The binder covers a largely hydrophobic patch on a bacterial hydrogenase maturation protease, formed by two helices and nearby loops, with polar residues around its edge. The structures and changes in binding described here all come from a computer model rather than from experiments.

Target sequence: MSPPTPTLVIGIGHEWRGDDAAALLVARHLREQDCPQVLVREMSGNAADLLNTWQEAAAVMVVDAIHGPAAPGTIYRFDAQSEPLPADLFPACSTHAWGVAEAVALGRILQCLPPTLIIYGIVGQNFGLGTGLSPPVAPAIPEVAQRILKEIEYLKR

Starting binder, 67 residues: MKRYFKSEEQREAIRELAEMISEALESGEEGDFDEVIEFLEEMKESGIIDEKPFRKLVKFVRKLEEQ

A model of the two together, with the target as the first chain:
Amino acid sequence: MSPPTPTLVIGIGHEWRGDDAAALLVARHLREQDCPQVLVREMSGNAADLLNTWQEAAAVMVVDAIHGPAAPGTIYRFDAQSEPLPADLFPACSTHAWGVAEAVALGRILQCLPPTLIIYGIVGQNFGLGTGLSPPVAPAIPEVAQRILKEIEYLKR
Amino acid sequence: MKRYFKSEEQREAIRELAEMISEALESGEEGDFDEVIEFLEEMKESGIIDEKPFRKLVKFVRKLEEQ
Repeated sequence: MSPPTPTLVIGIGHEWRGDDAAALLVARHLREQDCPQVLVREMSGNAADLLNTWQEAAAVMVVDAIHGPAAPGTIYRFDAQSEPLPADLFPACSTHAWGVAEAVALGRILQCLPPTLIIYGIVGQNFGLGTGLSPPVAPAIPEVAQRILKEIEYLKR
Repeated sequence: MKRYFKSEEQREAIRELAEMISEALESGEEGDFDEVIEFLEEMKESGIIDEKPFRKLVKFVRKLEEQ
């Protein structure tokens, strides 16, 4: 009897910067489901850490708050194996660091991306320190969590 | 399978590359990016990366430097 290979879910964000906490809350929502097929990590989104961490699993789902023209709370899904991420939607995690889009770009060149790497982006409204989660973003949290669970079930087929 | 379960040696080299890039971006100094390029040359010479990925990585690093 082999142990199941868990899907790694990474929530990227900053707890006290408004909607930048959204993906952390998705991760925590999934962790509360106590699903043995899901391994959950919360990270700041630094590209070096991402490249190192996602080598741990064959299937990886990343959640990140993004910018875009769509209404706050809108959910995007990108298959990172299929094409590069639009870098202007995925801001860097720090002033001088590089983020999810650059990690994917580097991983594609090095051929070290997980076979399944899906990025969910949640359009945020307010990223100010101490602002809390915006009302239009809050419903996206359980929705993304449910989409991730369905995606994981599909991968098992 | 090799793409996400590379040898321990390859994983360590990739980790160091990514950390060196992060440090160069924080400093912004041209010499730090030159050290990243030198490390890429070492990776190629040791067989961790081939010529084509090496050329793409040099271009990628130089693009980051321009930021």

The binder meets this surface with its first and third helices and its opening loop. Every change is made in the binder, and each mutant is compared with the reference, the best design so far.

## Mutant 1

Q: What happens in the first helix if we change arginine 15 to alanine and alanine 18 to methionine?

A: Predicted binding is reduced. Ala15 cannot make the arginine's hydrogen bond to target Asn52. Met18 reaches target Leu51 and Leu106 but leaves Trp98, and binder residues 4, 6 and 11 lose contacts. The new hydrophobic packing apparently does not cover these losses.

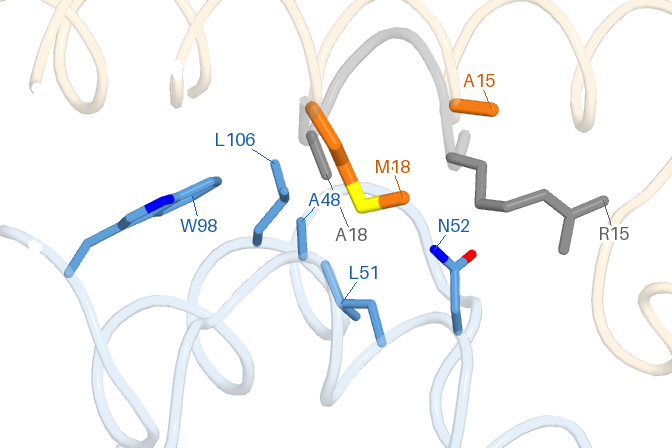
Arginine 15 to alanine and alanine 18 to methionine near target Asn52, Leu51 and Trp98, with old side chains gray, new ones orange and target residues blue. These views use one predicted model apiece and draw its polar contacts as dashes; the description keeps to bonds found in a majority of the models.

## Mutant 2

Q: What about tyrosine 4 to isoleucine in the opening loop, with isoleucine 21 to aspartate in the first helix?

A: This mutant is far less likely to bind, by the model. The binder adopts a different pose. Position 4 leaves target Ala58 and Pro115, while Asp21 abandons Trp98 for a salt bridge with target Arg108. A charge probably suits the tryptophan's nonpolar face poorly, though either change could be responsible.

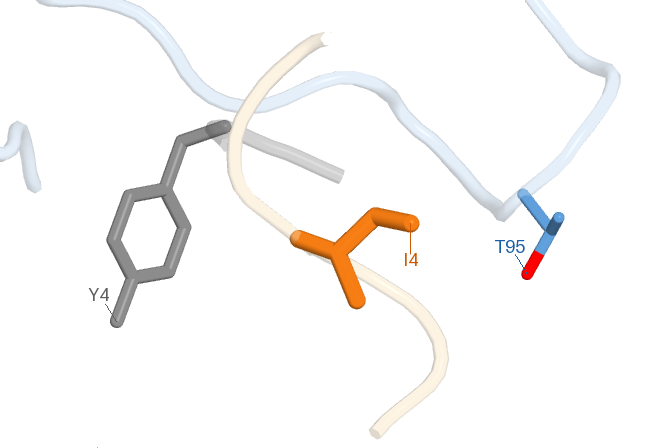
Tyrosine 4 to isoleucine near target Thr95, with the old binder laid onto the new pose.

## Mutant 3

Q: Suppose we change lysine 6 to isoleucine in the loop and phenylalanine 60 to leucine in the third helix?

A: The predicted effect is strongly negative. Ile6 cannot reproduce the lysine's hydrogen bond to the backbone of target Leu110. Where Phe60 spans target Trp98, Ala105, Leu106 and Ile109, leucine reaches only Leu106, suggesting it is too small for this hydrophobic surface.

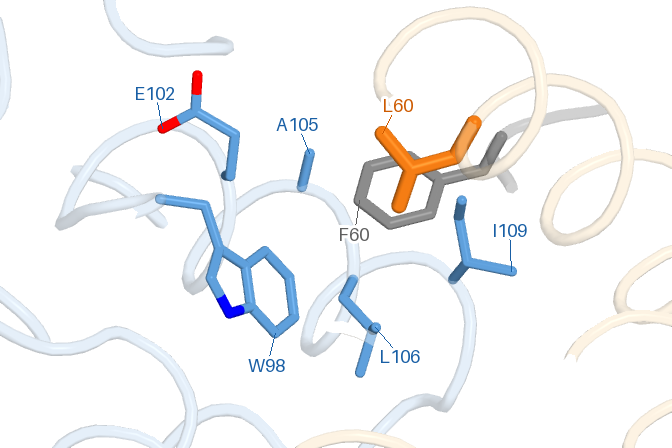
Phenylalanine 60 to leucine beside target Trp98, Ala105, Leu106 and Ile109.

## Mutant 4

Q: How does tyrosine 4 to phenylalanine fare with phenylalanine 60 to isoleucine?

A: The pair is expected to hurt badly. The model cannot place the binder reliably, so there are no new contacts to read. Losing the broad ring at 60 seems a likelier cause than losing a hydroxyl at 4, but neither is tested alone.

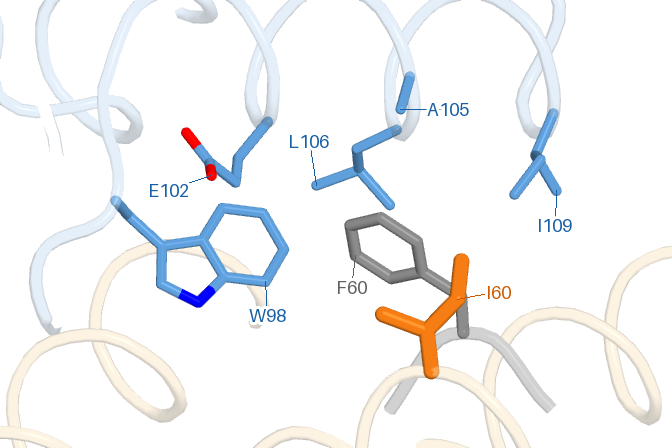
Phenylalanine 60 to isoleucine beside target Trp98, Leu106 and Ile109.

## Mutant 5

Q: What follows from serine 22 to threonine in the first helix and lysine 56 to isoleucine in the third?

A: Predicted binding is sharply reduced. Yet Thr22 keeps the hydrogen bond to target Trp98, and Ile56 still lies against target Ile109. Binder Phe60 does lose Ile109, but the contacts hardly explain so large a drop.

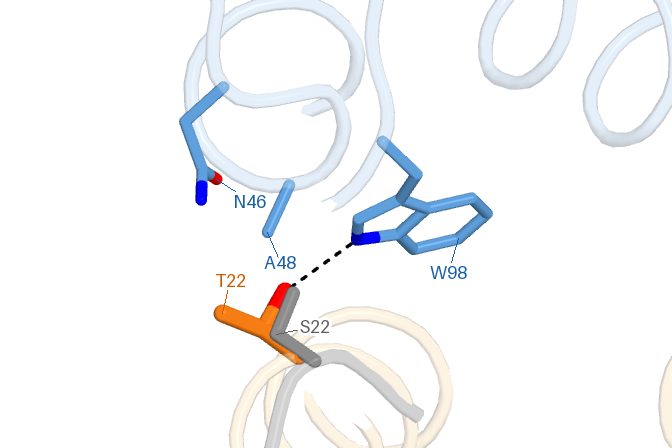
Serine 22 to threonine near target Asn46, Ala48 and Trp98.

## Mutant 6

Q: And serine 22 to phenylalanine, on its own?

A: This is predicted to be very harmful. The ring touches target Asn46 and Trp98 but cannot make the serine's hydrogen bond, and binder Ala18 loses Trp98. A rigid, nonpolar group may fit this partly polar edge badly.

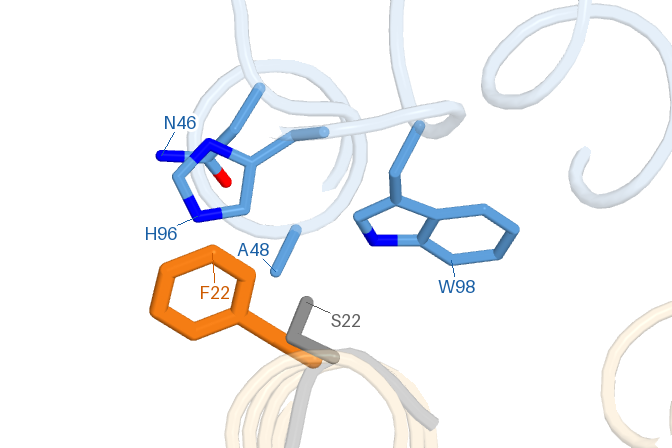
Serine 22 to phenylalanine near target Asn46, His96 and Trp98.

## Mutant 7

Q: What do isoleucine 21 to tyrosine and leucine 25 to phenylalanine do in the first helix?

A: They make the binder much less likely to bind, by the model. Tyr21 stays on target Trp98, but Phe25 trades it for Ala97 while keeping His96. Binder Ser22 and Lys6 lose their hydrogen bonds. Perhaps two added rings crowd the tryptophan's loop.

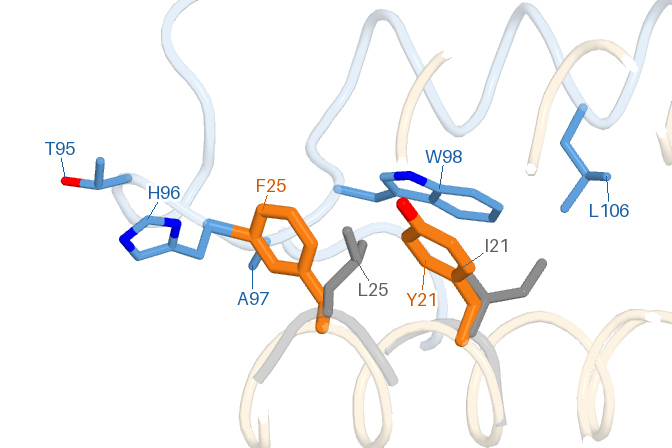
Isoleucine 21 to tyrosine and leucine 25 to phenylalanine near target His96, Ala97 and Trp98.

## Mutant 8

Q: What if we pair arginine 11 to glutamine in the first helix with leucine 57 to asparagine in the third?

A: The predicted effect is severely negative, and no dependable pose emerges. In the reference, Arg11 rests on target Gln55, and Leu57 on target Ile109 and Leu110. A polar amide may be unwelcome beside those hydrophobic residues, or the arginine may be missed.

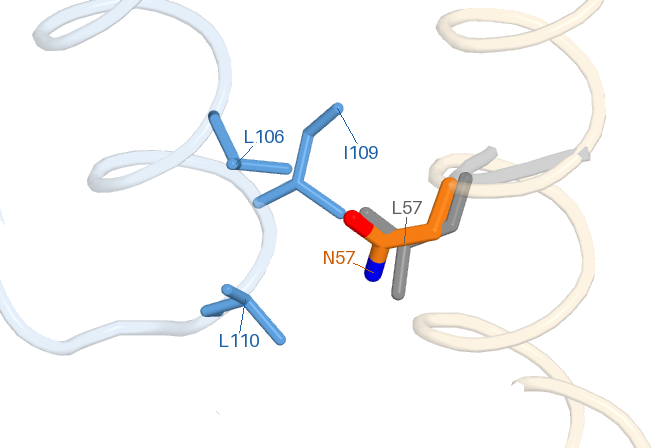
Leucine 57 to asparagine near target Ile109 and Leu110, with the mutant laid onto the earlier pose.

## Mutant 9

Q: How about tyrosine 4 to glutamine together with serine 22 to glutamine?

A: Predicted binding is improved, and both changes enter the reference. Gln4 gives up target Ala58 and Pro115, so those contacts look dispensable. Gln22 exchanges the serine's hydrogen bond for packing against target Asn46, Ala48 and Trp98. A flexible polar chain may suit this edge, though neither change can take sole credit. Binder Ala18 loses Trp98, as in mutant 6, so that loss alone is unlikely to explain the earlier drop.

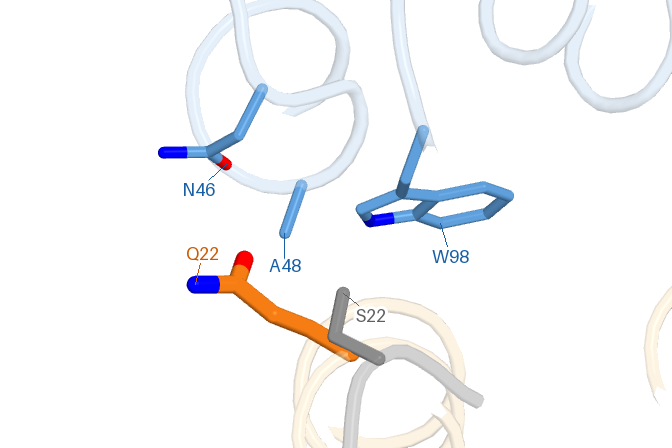
Serine 22 to glutamine near target Asn46, Ala48 and Trp98.

## Mutant 10

Q: From here, what comes of lysine 2 to serine in the loop and arginine 15 to tyrosine?

A: These changes are expected to hurt. Ser2 gains a hydrogen bond to target Gln55, and Tyr15 bonds to target Asp49 instead of Asn52. But the pose shifts: binder Arg11 loses Gln55, and Phe60 loses target Glu102 and Leu106. Gains at the rim seem to cost packing at the center.

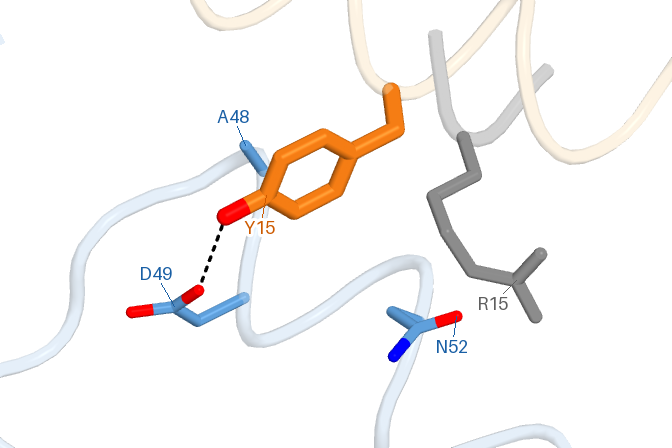
Arginine 15 to tyrosine near target Ala48, Asp49 and Asn52.

## Mutant 11

Q: What does leucine 57 to alanine do by itself?

A: The mutant is more likely to bind, by the model, and becomes the reference. Ala57 only grazes target Ile109 and Leu110, where leucine packs against both. Meanwhile, binder Arg11 gains target Glu56, and Leu25 gains contact with target His96. A smaller, still nonpolar side chain may let the helices settle better.

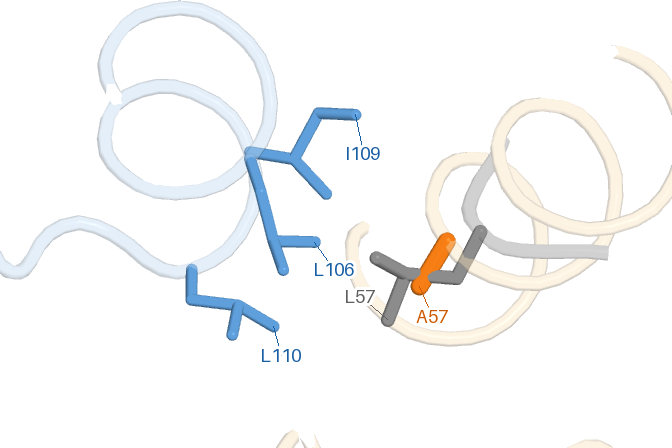
Leucine 57 to alanine near target Leu106, Ile109 and Leu110.

## Mutant 12

Q: What is the effect of leucine 25 to glutamine?

A: It is predicted to be harmful. Leu25 packs against target His96 and Trp98, with a backbone hydrogen bond to His96; Gln25 keeps only Trp98. Binder Arg11 also loses target Glu56, and Ile14 loses Leu110. A polar side chain probably covers the two rings less well.

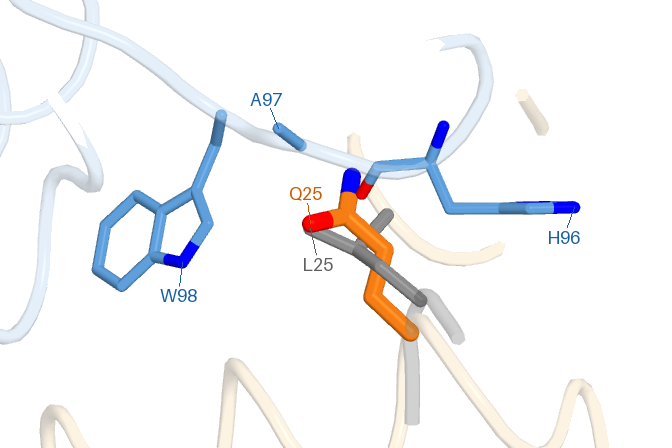
Leucine 25 to glutamine near target His96, Ala97 and Trp98.

## Mutant 13

Q: What about methionine 1 to histidine, at the tip of the opening loop?

A: Predicted binding is essentially unchanged, and the reference stays. Neither residue makes lasting contact with the target, which probably explains the indifference.

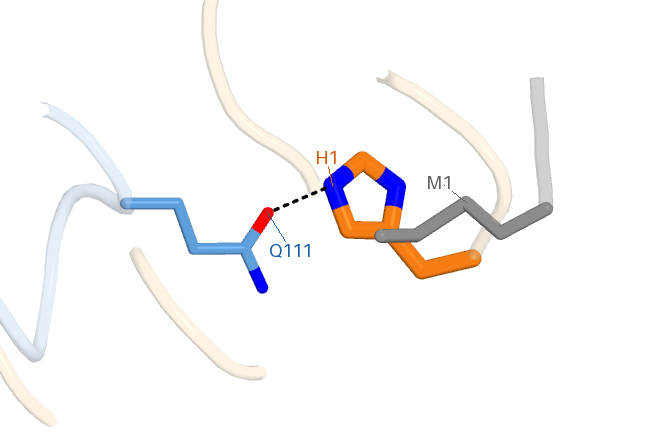
Methionine 1 to histidine with target Gln111, the old binder laid onto the new pose.

## Mutant 14

Q: And leucine 25 to valine?

A: This is predicted to be harmless, though no gain, so Leu25 stays. Valine loses the backbone hydrogen bond but still touches target His96 and Trp98. Nonpolar packing against both rings seems to matter more than that bond.

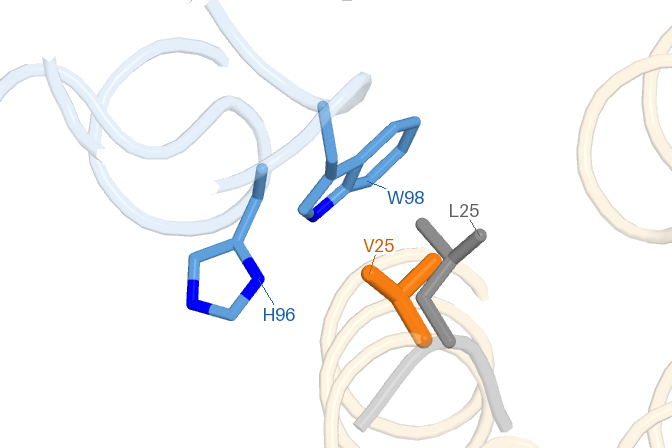
Leucine 25 to valine beside target His96 and Trp98.

## Mutant 15

Q: What happens with isoleucine 21 to proline?

A: Predicted binding is greatly reduced, and the model finds no convincing pose. Ile21 rests on target Trp98 from within the first helix. Proline lacks the backbone hydrogen that a helix needs, so it probably distorts the helix as well as removing that packing.

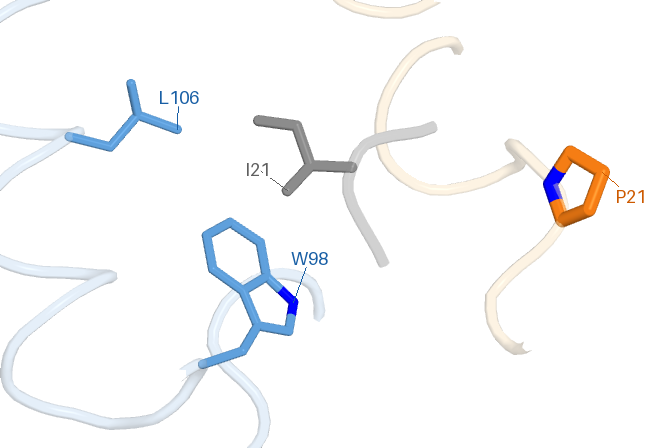
Isoleucine 21 to proline near target Trp98 and Leu106, with the mutant laid onto the earlier pose.

## Mutant 16

Q: How does leucine 25 to phenylalanine fare with leucine 64 to methionine in the third helix?

A: The predicted effect is negative. Met64 touches target Trp98 just as leucine does, while Phe25 keeps Trp98 but moves from His96 to Ala97. The ring may be too bulky here, though it is never tested alone.

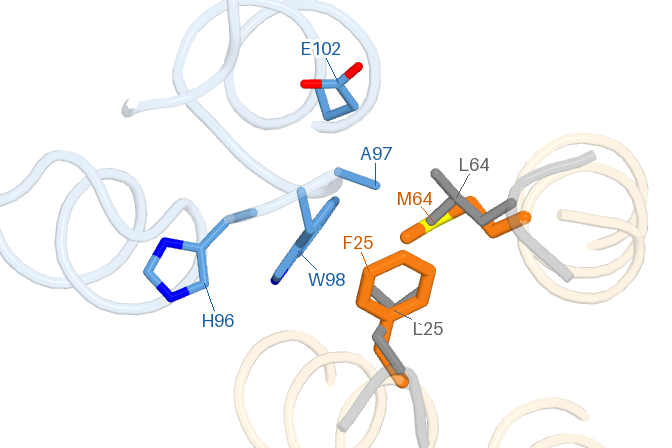
Leucine 25 to phenylalanine and leucine 64 to methionine near target His96, Ala97 and Trp98.

## What the target wants

The best design is mutant 11, carrying tyrosine 4 to glutamine, serine 22 to glutamine and leucine 57 to alanine. By the model, it is far more likely to bind than the starting binder, and its interface is predicted with confidence.

Final binder: MKRQFKSEEQREAIRELAEMIQEALESGEEGDFDEVIEFLEEMKESGIIDEKPFRKAVKFVRKLEEQ

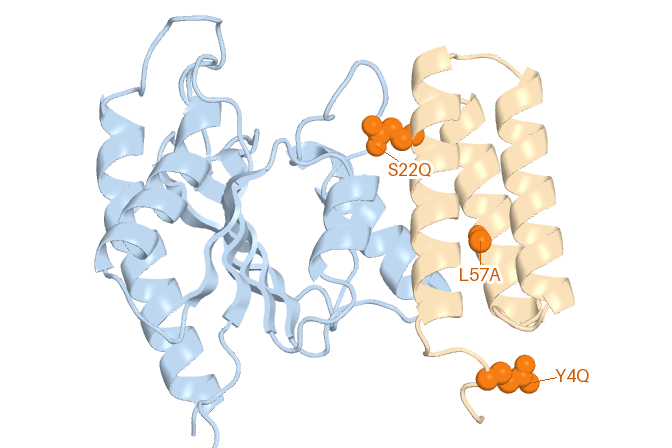
The final complex, with the target pale blue, the binder pale orange and side chains that differ from the start as orange spheres.

The predictions favor surrounding target Trp98 with binder Ile21, Gln22, Leu25, Phe60 and Leu64. Phe60 also spans the target helix from Glu102 to Ile109, while binder Ile14 covers Leu110 and Cys112. At the polar rim, binder Arg15 meets target Asn52, and Arg11 forms a salt bridge with Glu56. Evidence for keeping Phe60 and these arginines comes only from paired changes.

The model prefers leucine or valine at 25, a small nonpolar residue at 57, and glutamine at 22, at least alongside Gln4. It argues against proline at 21, phenylalanine at 22 and glutamine at 25. Less certainly, it disfavors a charge at 21, added aromatic rings at 21 and 25, and new rim contacts that pull Phe60 off its hydrophobic surface.